# Shaping an antibody against a PepSY domain

The target is a PepSY domain-containing protein from Rhodobacterales. The antibody's site spans several strands rich in charged side chains, along with neighbouring helix and loop residues.

Target sequence: MRLVTLMLAIPALASPAVAHDRCTVPQDQRRPANELRAELKAKGWTVGKIELEEGCYEVRGEDQTGLSVEVLFDPASFQEIGRDD

Starting antibody Fv: VH: QVQLVQSGAEVKKPGSSVKVSCKASGGSLRRLRSSWVRQAPGQGLEWMGGIIDVIGDTNYAQKFQGRVTITADESSAYMELSSLRSEDTAVYYCATSTGNPRYSGMYYWGQGTLVTVSS VL: DIQMTQSPSTLSASVGDRVTITCRASQNVRNYLAWYQQKPGKAPNLLIYKASNLHTGVPSRFSGSGSGTEFTLTISSLQPDDLATYYCQQDQGYDTFGQGTKVEVK

Predicted starting complex, target first:
């Protein structure tokens, strides 16, 4: 925002270049994380912690094969966005 | 800094319920992970469940699923355990995170609440 | 479920001794491992978070190491104030505690 004078011409580079949220769902459109927990449990996961990270729900737990995982989900659609390793 | 003060000791009969409160000073609990851990006499620590209220998440240990309900508001967390049995006699602790995911673990602990279940 | 096994269950050591407590996870918990100290009659206190980070105010004689499935808490020079029970805890899955290690000072 701000650099003005000549460099203002680069405003915005509003640079999400630093850290870009991978999920941009507004808070009032997020589904409760308990719904994601229930959906994953129905698929055979053991769900541990769910955190809000990069605007996504980050889930730690064990998948249906019992393997420990750390996975990002969209907080509205519950689609898998990626896996953190 | 957060200080956690729990409700006083209780004596309960088998089959009843208990609700333990955990009041935070100096901050809101809705955005923090609040956890409940119990310790039976002479035994180790046993995680019961936790909540992050602001994202609508609760999680319970399988052993307590169906008997425990954990809730939180701006200043307090609550744990209710129903269908009490004598083996539920324990000290019940609340604990919270810092709210910053860069750190982990149960940073702040309440003083504990003794719940005695006897006939 | 991820099970945490501590060893030893009890140890007795002299003031000044180097004390080592181990904690084994039944599967990879990455660095999601914490250590707690509990003195008789008191609530637990956090010592180490994320396997190796010393919590504020914890004496520097305490250190943690390990990743994946095997972790160690070390007290470089045991002090009388270190009489306590120590617990490891993982949070890769459910928060699961080890069974505890009681440290006695001779």
């Amino acid at each position: 925002m701000r650099l003005v004078t000549l460099m203002l011409a680069i405003p915005a580079l509003a640079s999400p270049a630093v850290a870009h949220d991978r999920c941009t769902v507004p808070q009032d459109q997020r589904r409760p994380a308990n719904e994601l927990r229930a959906e994953l449990k129905a698929k055979g996961w053991t769900v541990g912690k769910i955190e809000l990270e990069e605007g996504c729900y980050e889930v730690r737990g064990e998948d249906q094969t019992g393997l420990s995982v750390e996975v990002l989900f969209d907080p509205a659609s519950f689609q898998e966005i990626g896996r953190d390793d | 800094q957060v200080q956690l003060v729990q409700s006083g000791a209780e004596v309960k009969k088998p089959g009843s319920s208990v609700k333990v409160s955990c009041k935070a000073s100096g901050g809101s609990l809705r955005r923090l992970r609040s956890s409940w851990v119990r310790q039976a006499p002479g035994q180790g620590l046993e995680w019961m469940g936790g909540i992050i209220d602001v994202i609508g998440d609760t999680n319970y240990a399988q052993k307590f699923q169906g008997r425990v309900t954990i809730t939180a508001d701006e200043s307090s967390a609550y744990m209710e355990l129903s269908s009490l049995r004598s083996e539920d006699t324990a000290v019940y602790y609340c604990a919270t995170s810092t709210g910053n995911p860069r750190y982990s673990g149960m940073y702040y602990w309440g003083q504990g609440t003794l719940v005695t279940v006897s006939s | 479920d991820i099970q945490m096994t501590q060893s030893p269950s009890t140890l007795s050591a002299s003031v000044g001794d180097r004390v080592t407590i181990t904690c084994r996870a039944s599967q990879n918990v990455r660095n999601y491992l914490a250590w707690y100290q509990q003195k008789p009659g008191k609530a637990p206190n956090l010592l180490i978070y994320k396997a190796s980070n010393l919590h504020t105010g914890v004496p520097s004689r305490f250190s943690g190491s390990g990743s994946g499935t095997e972790f160690t808490l070390t007290i470089s020079s045991l002090q009388p104030d270190d009489l306590a029970t120590y617990y490891c805890q993982q949070d890769q899955g459910y928060d699961t505690f080890g069974q505890g290690t009681k440290v006695e000072v001779k």

Nothing here comes from a binding experiment: every structure and outcome is a prediction. Antibody residues are marked VH or VL and numbered sequentially along each chain; unmarked residues belong to the target. Each variant is built on the best design so far and compared with it, and its swaps are kept only where stated.

## The VL loops and the VH contacts near the helix

Q: VL Tyr32 lies against Arg60 and Glu70 and hydrogen-bonds to the latter. What does VL Tyr32Val do?

A: The swap is predicted to be harmless. Valine only grazes Arg60, so the ring's contacts appear dispensable here.

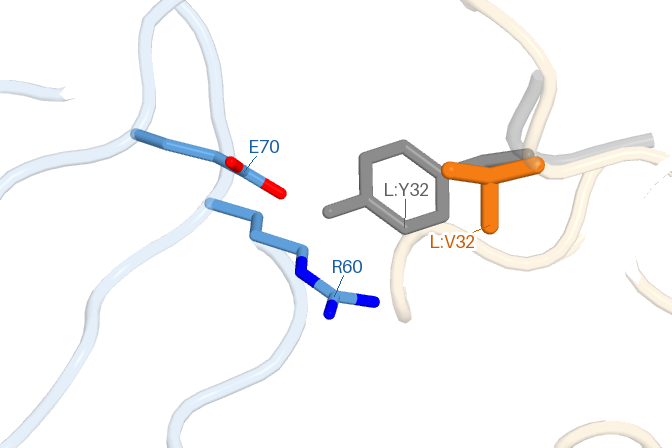
VL Tyr32Val is shown near Arg60 and Glu70, with the old side chain gray, the new one orange and target residues blue. Dashes in these pictures mark polar contacts in a single prediction; the discussion ignores those that don't recur across predictions.

Q: VH Asp57 forms a salt bridge with Arg37, VH Thr58 and VH Asn59 hydrogen-bond to the same helix, and VL Asp91 pairs with Lys49 and Arg60. What follows from VH Asp57Tyr, VH Thr58Gln, VH Asn59Trp and VL Asp91Gln?

A: This variant scores far below the start and cannot be placed reliably on the target. Lost charge pairing and added bulk may both contribute.

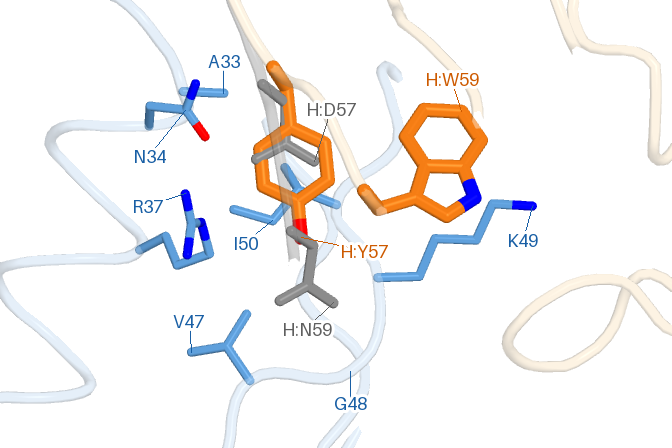
VH Asp57Tyr and VH Asn59Trp are shown with Ala33, Asn34, Arg37 and Ile50.

Q: VL Gln27 hydrogen-bonds to Glu62 and the backbones of Gly66 and Ser68. How does VL Gln27Tyr fare?

A: It scores level with the start. Tyrosine rests against Glu62 without those bonds, and new backbone bonds from VL Asp91 and VL Gln92 to Lys49 may compensate.

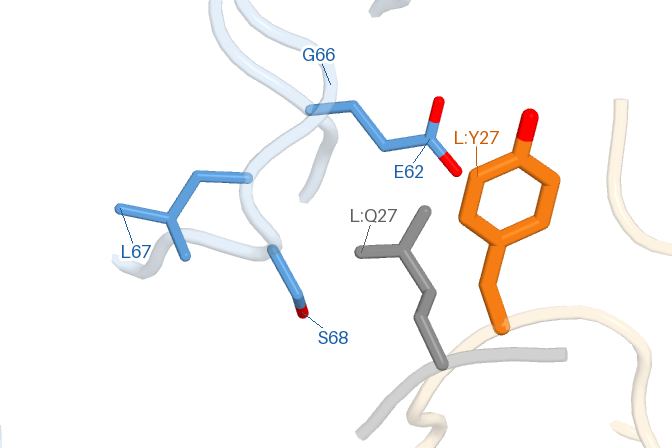
VL Gln27Tyr is shown with Glu62, Gly66 and Ser68.

Q: VH Asn59 hydrogen-bonds to Arg37 and the Gly48 backbone, while VL Asp95 pairs with Lys49. What about VH Asn59Pro with VL Asp95Tyr?

A: The pair is predicted to be harmful. Proline still touches Arg37 and tyrosine touches Lys49, but simple contact seems a poor substitute for the hydrogen bonds and salt bridge.

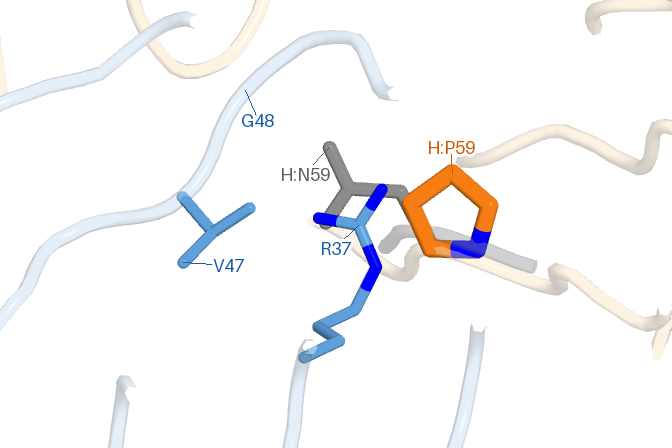
VH Asn59Pro is shown with Arg37, Val47 and Gly48.

Q: VL Asp91 and VL Asp95 both form salt bridges with Lys49, the former also with Arg60. What happens with VL Asp91Glu and VL Asp95Thr?

A: The variant scores far below the start. The longer glutamate keeps Lys49 but loses the Arg60 salt bridge and approaches the negative Glu51, while threonine offers Lys49 only a hydrogen bond. The placement of negative charge probably matters here.

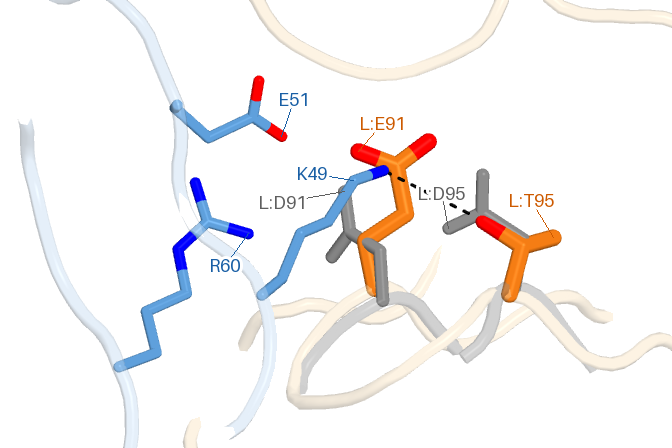
VL Asp91Glu and VL Asp95Thr are shown with Lys49, Glu51 and Arg60, the old binder overlaid on the new pose.

Q: VH Arg30 has no steady partner, and VL Gln92 touches Ser68 and bonds to the backbones of Gly61 and Val69. What do VH Arg30Tyr and VL Gln92His do?

A: Together they are predicted to be helpful, and both are kept. Tyrosine hydrogen-bonds to the target's Gln27, while histidine lies against Arg60 and Gly61 and bonds to Ser68. Either the added anchor or the ring's fit could explain the gain.

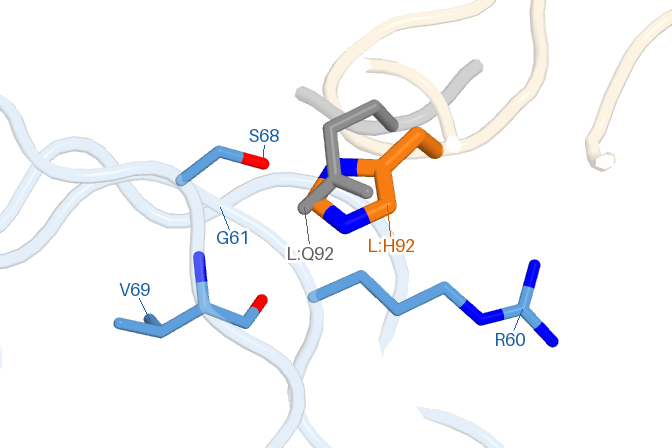
VL Gln92His is shown with Arg60, Gly61, Ser68 and Val69.

## CDR-H2 and its surroundings

Q: VH Arg31 grazes Gln27, VH Asp57 and VH Thr58 hold the helix at Arg37 and Asn34, and the VL Asn28 backbone bonds to Ser68. What comes of VH Arg31Pro, VH Asp57Gly, VH Thr58Gly and VL Asn28Tyr?

A: The set is predicted to be very harmful. The glycines scarcely reach the helix, the proline and tyrosine find no steady partner, and the antibody shifts. Losing the Arg37 salt bridge and loosening the loop are plausible causes.

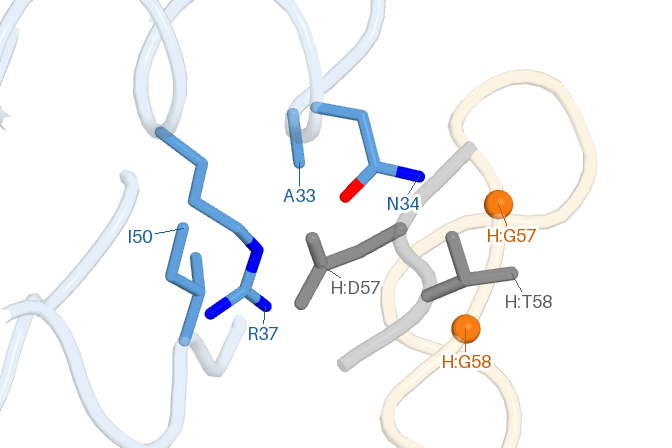
VH Asp57Gly and VH Thr58Gly are shown with Ala33, Asn34, Arg37 and Ile50.

Q: VH Thr58 bonds to Asn34 through its side chain and to Asn34 and Arg37 through its backbone. What does VH Thr58Ile change?

A: The variant scores about the same as the best design so far. Isoleucine retains the backbone bond to Asn34, suggesting that the hydroxyl is not essential.

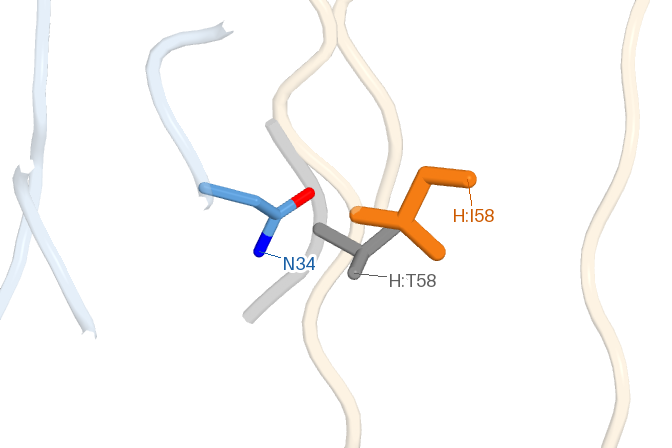
VH Thr58Ile is shown beside Asn34.

Q: VH Ile52 skims Ile50 and Glu51, while VH Ile55 nestles among Ala33, Ile50 and Tyr57 and shares a backbone bond with Ala33. How do VH Ile52Pro and VH Ile55Met fare?

A: They score far below the best design so far, and no dependable binding arrangement emerges. Proline may distort the loop, or methionine may fit the hydrophobic patch less well than a branched side chain.

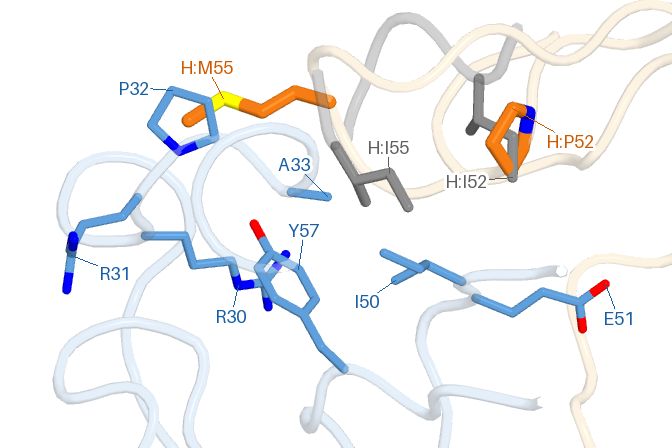
VH Ile52Pro and VH Ile55Met are shown with Ala33, Ile50, Glu51 and Tyr57.

## Across the charged strands

Q: VH Arg33 pairs with Glu51, bonds to the Ile50 backbone and lies along Lys49; VL Tyr32 meets Arg60 and Glu70. What about VH Arg33Leu with VL Tyr32Trp?

A: This combination is predicted to be harmful. Tryptophan preserves the tyrosine's contacts, but leucine keeps only Lys49 and the antibody shifts. The arginine's missing polar contacts are the likelier cause.

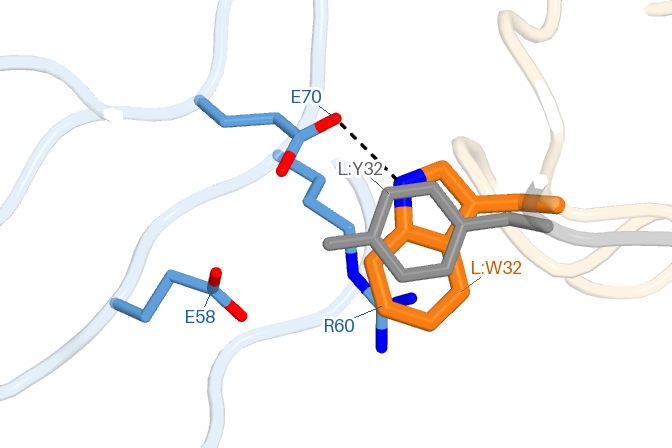
VL Tyr32Trp is shown with Glu58, Arg60 and Glu70.

Q: VL Gly93 shares a backbone hydrogen bond with Lys49. What is the effect of VL Gly93Asp?

A: It scores below the best design so far. The bond survives, but the new carboxylate sits near Glu62, where like charges probably repel.

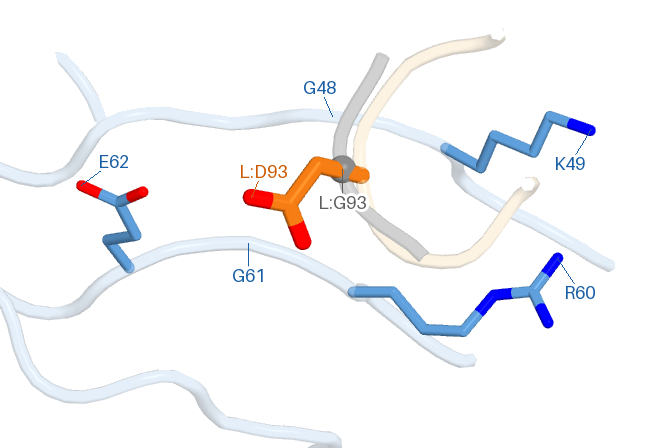
VL Gly93Asp is shown with Lys49, Arg60 and Glu62.

Q: VL Tyr94 leans on Thr46. What happens with VL Tyr94Gly?

A: Removing the ring is predicted to be harmless. Glycine only brushes Gly48, so the Thr46 contact seems to contribute little.

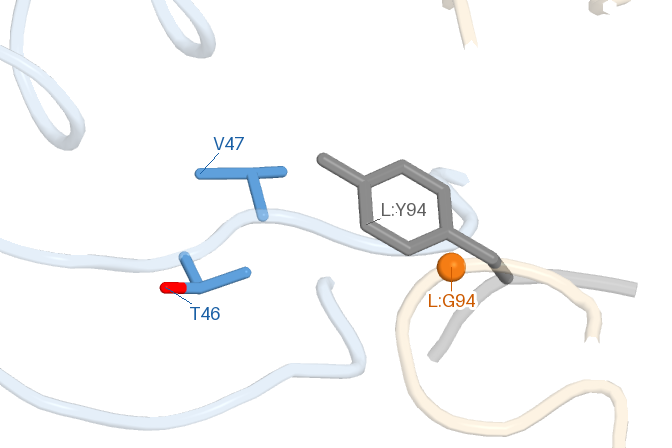
VL Tyr94Gly is shown with Thr46 and Val47.

Q: VH Arg33 pairs with Glu51, and VL Tyr32 bonds to Glu70. What do VH Arg33Asp and VL Tyr32Glu do?

A: They are predicted to be very harmful, leaving the antibody's position uncertain. Each puts an acid where the old residue met a target glutamate, so repulsion is a reasonable inference.

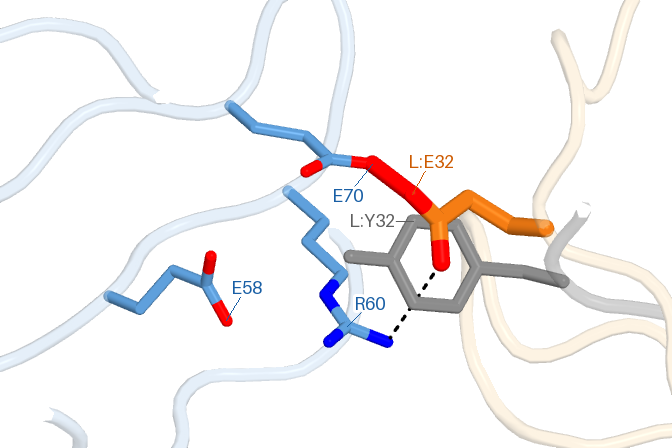
VL Tyr32Glu is shown with Glu58, Arg60 and Glu70.

## The helix and the flanks of the site

Q: VH Gly56 shares a backbone hydrogen bond with Asn34. How does VH Gly56Arg fare?

A: It scores above the best design so far and is carried forward. Arginine keeps that bond, lies against Pro32 and hydrogen-bonds to the backbone of the target's Arg30. Its reach into this loop likely explains the gain.

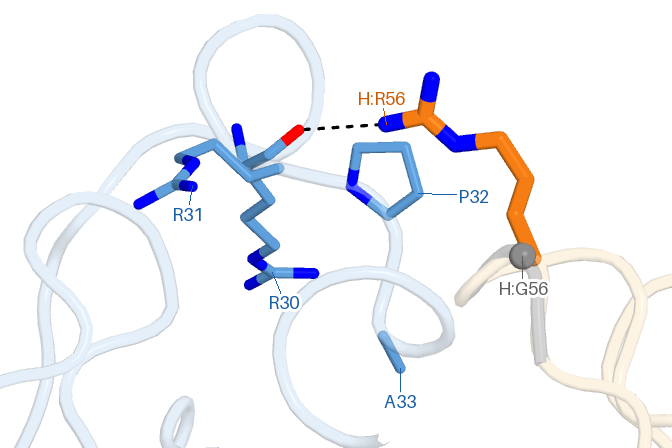
VH Gly56Arg is shown with the target's Arg30, Arg31, Pro32 and Ala33.

Q: VH Asp57 touches Ala33 and Ile50 and forms a salt bridge with Arg37. What does VH Asp57Asn do?

A: This swap is predicted to be very harmful. Asparagine hydrogen-bonds to Arg37 and the Ile50 backbone, but the salt bridge is gone, VH Asn59 lets go of Arg37 and VH Ile55 loses Ile50. Since the shape hardly changes, the charge probably helps organize this patch.

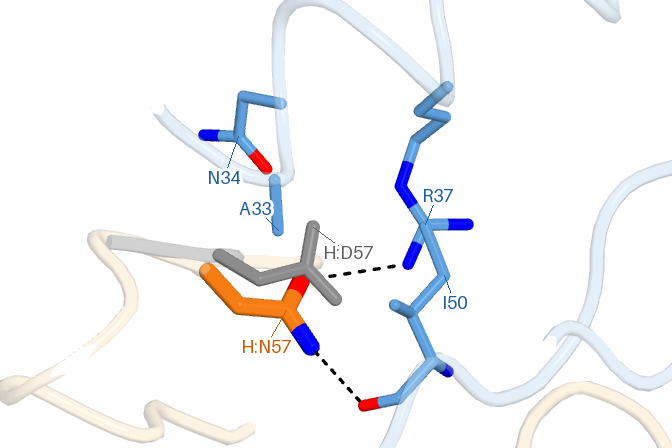
VH Asp57Asn is shown with Ala33, Asn34, Arg37 and Ile50.

Q: VH Arg33 pairs with Glu51, VH Arg56 reaches Arg30 and Pro32, VH Asp57 pairs with Arg37, and VL Arg30 pairs with Glu70 and Asp85. What follows from VH Arg33Gln, VH Arg56Gln, VH Asp57Phe and VL Arg30Asn?

A: The variant scores below the best design so far. Those salt bridges vanish, though VH Gln56 still meets Pro32 and Asn34. Phenylalanine spreads across Ala33, Arg37, Lys49 and Ile50, which may partly offset the lost charge pairing.

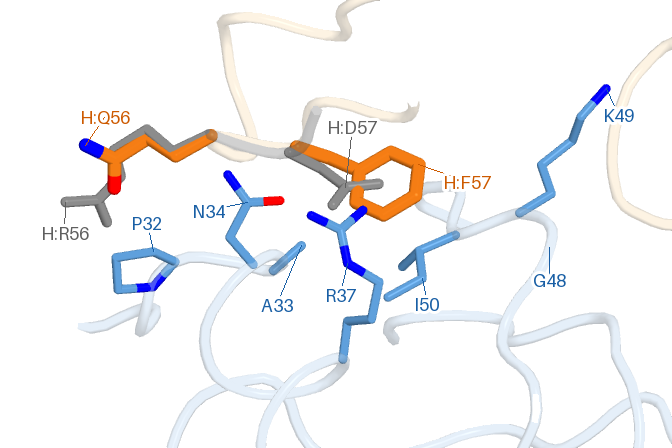
VH Asp57Phe and VH Arg56Gln are shown with Pro32, Ala33, Arg37, Lys49 and Ile50.

Q: VL Tyr32 still rests on Arg60 and Glu70. What does VL Tyr32Trp do alone?

A: It is predicted to be harmless. Tryptophan covers the same residues and also bonds to Glu70. This points to VH Arg33Leu as the trouble in their earlier pairing.

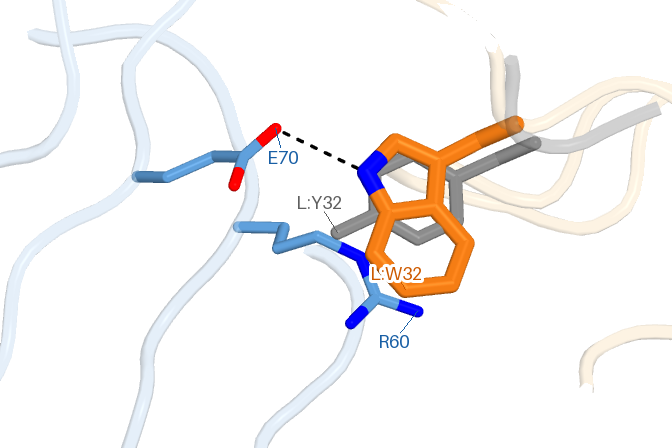
VL Tyr32Trp is shown with Arg60 and Glu70.

Q: VH Asp53 has no steady partner, VH Val54 grazes Gln27, VL Tyr32 meets Arg60 and Glu70, and VL Tyr94 now bonds to the Val47 backbone. What about VH Asp53Leu, VH Val54Leu, VL Tyr32Trp and VL Tyr94Asn?

A: The set is predicted to be helpful, and all four swaps are kept. VH Leu54 reaches Leu52, VL Trp32 preserves the ring's contacts, VL Asn94 only skims the target, and VH Leu53 makes no steady contact. The new hydrophobic pairing is a plausible reason, but no single swap can be credited.

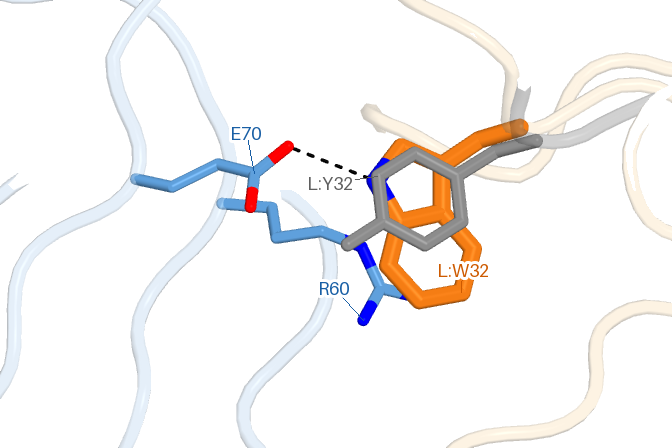
VL Tyr32Trp, one swap of this set, is shown with Arg60 and Glu70.

## The whole interface

That last variant is the best overall and scores far above the start. It carries Arg30Tyr, Asp53Leu, Val54Leu and Gly56Arg in VH, and Tyr32Trp, Gln92His and Tyr94Asn in VL.

Final design: VH: QVQLVQSGAEVKKPGSSVKVSCKASGGSLYRLRSSWVRQAPGQGLEWMGGIILLIRDTNYAQKFQGRVTITADESSAYMELSSLRSEDTAVYYCATSTGNPRYSGMYYWGQGTLVTVSS VL: DIQMTQSPSTLSASVGDRVTITCRASQNVRNWLAWYQQKPGKAPNLLIYKASNLHTGVPSRFSGSGSGTEFTLTISSLQPDDLATYYCQQDHGNDTFGQGTKVEVK

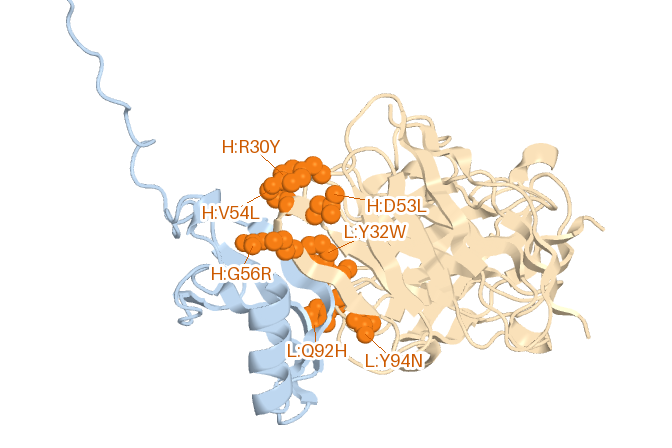
The final complex is shown with the target pale blue, the binder pale orange and side chains that differ from the start as orange spheres.

The predictions favor a CDR-H2 loop fitted closely to the helix and its neighbours. The clearest evidence, from single swaps, supports an aspartate at VH 57 facing Arg37 and an arginine at VH 56 reaching over Pro32. Combined swaps suggest keeping VH Arg33 opposite Glu51, a polar VH Asn59 beside Arg37, and branched hydrophobic residues at VH 54 and VH 55 against Leu52, Ala33 and Ile50.

On the strands, the favored designs retain aspartates at VL 91 and VL 95, near Arg60 and Lys49. VL His92 and VH Tyr30 are supported as a pair. VL 27, VL 32, VL 94 and VH 58 each tolerate a quite different side chain.

The predictions argue against neutralizing VH Asp57, against placing acids near Glu51, Glu62 or Glu70, and, less certainly, against introducing prolines or glycines into CDR-H2.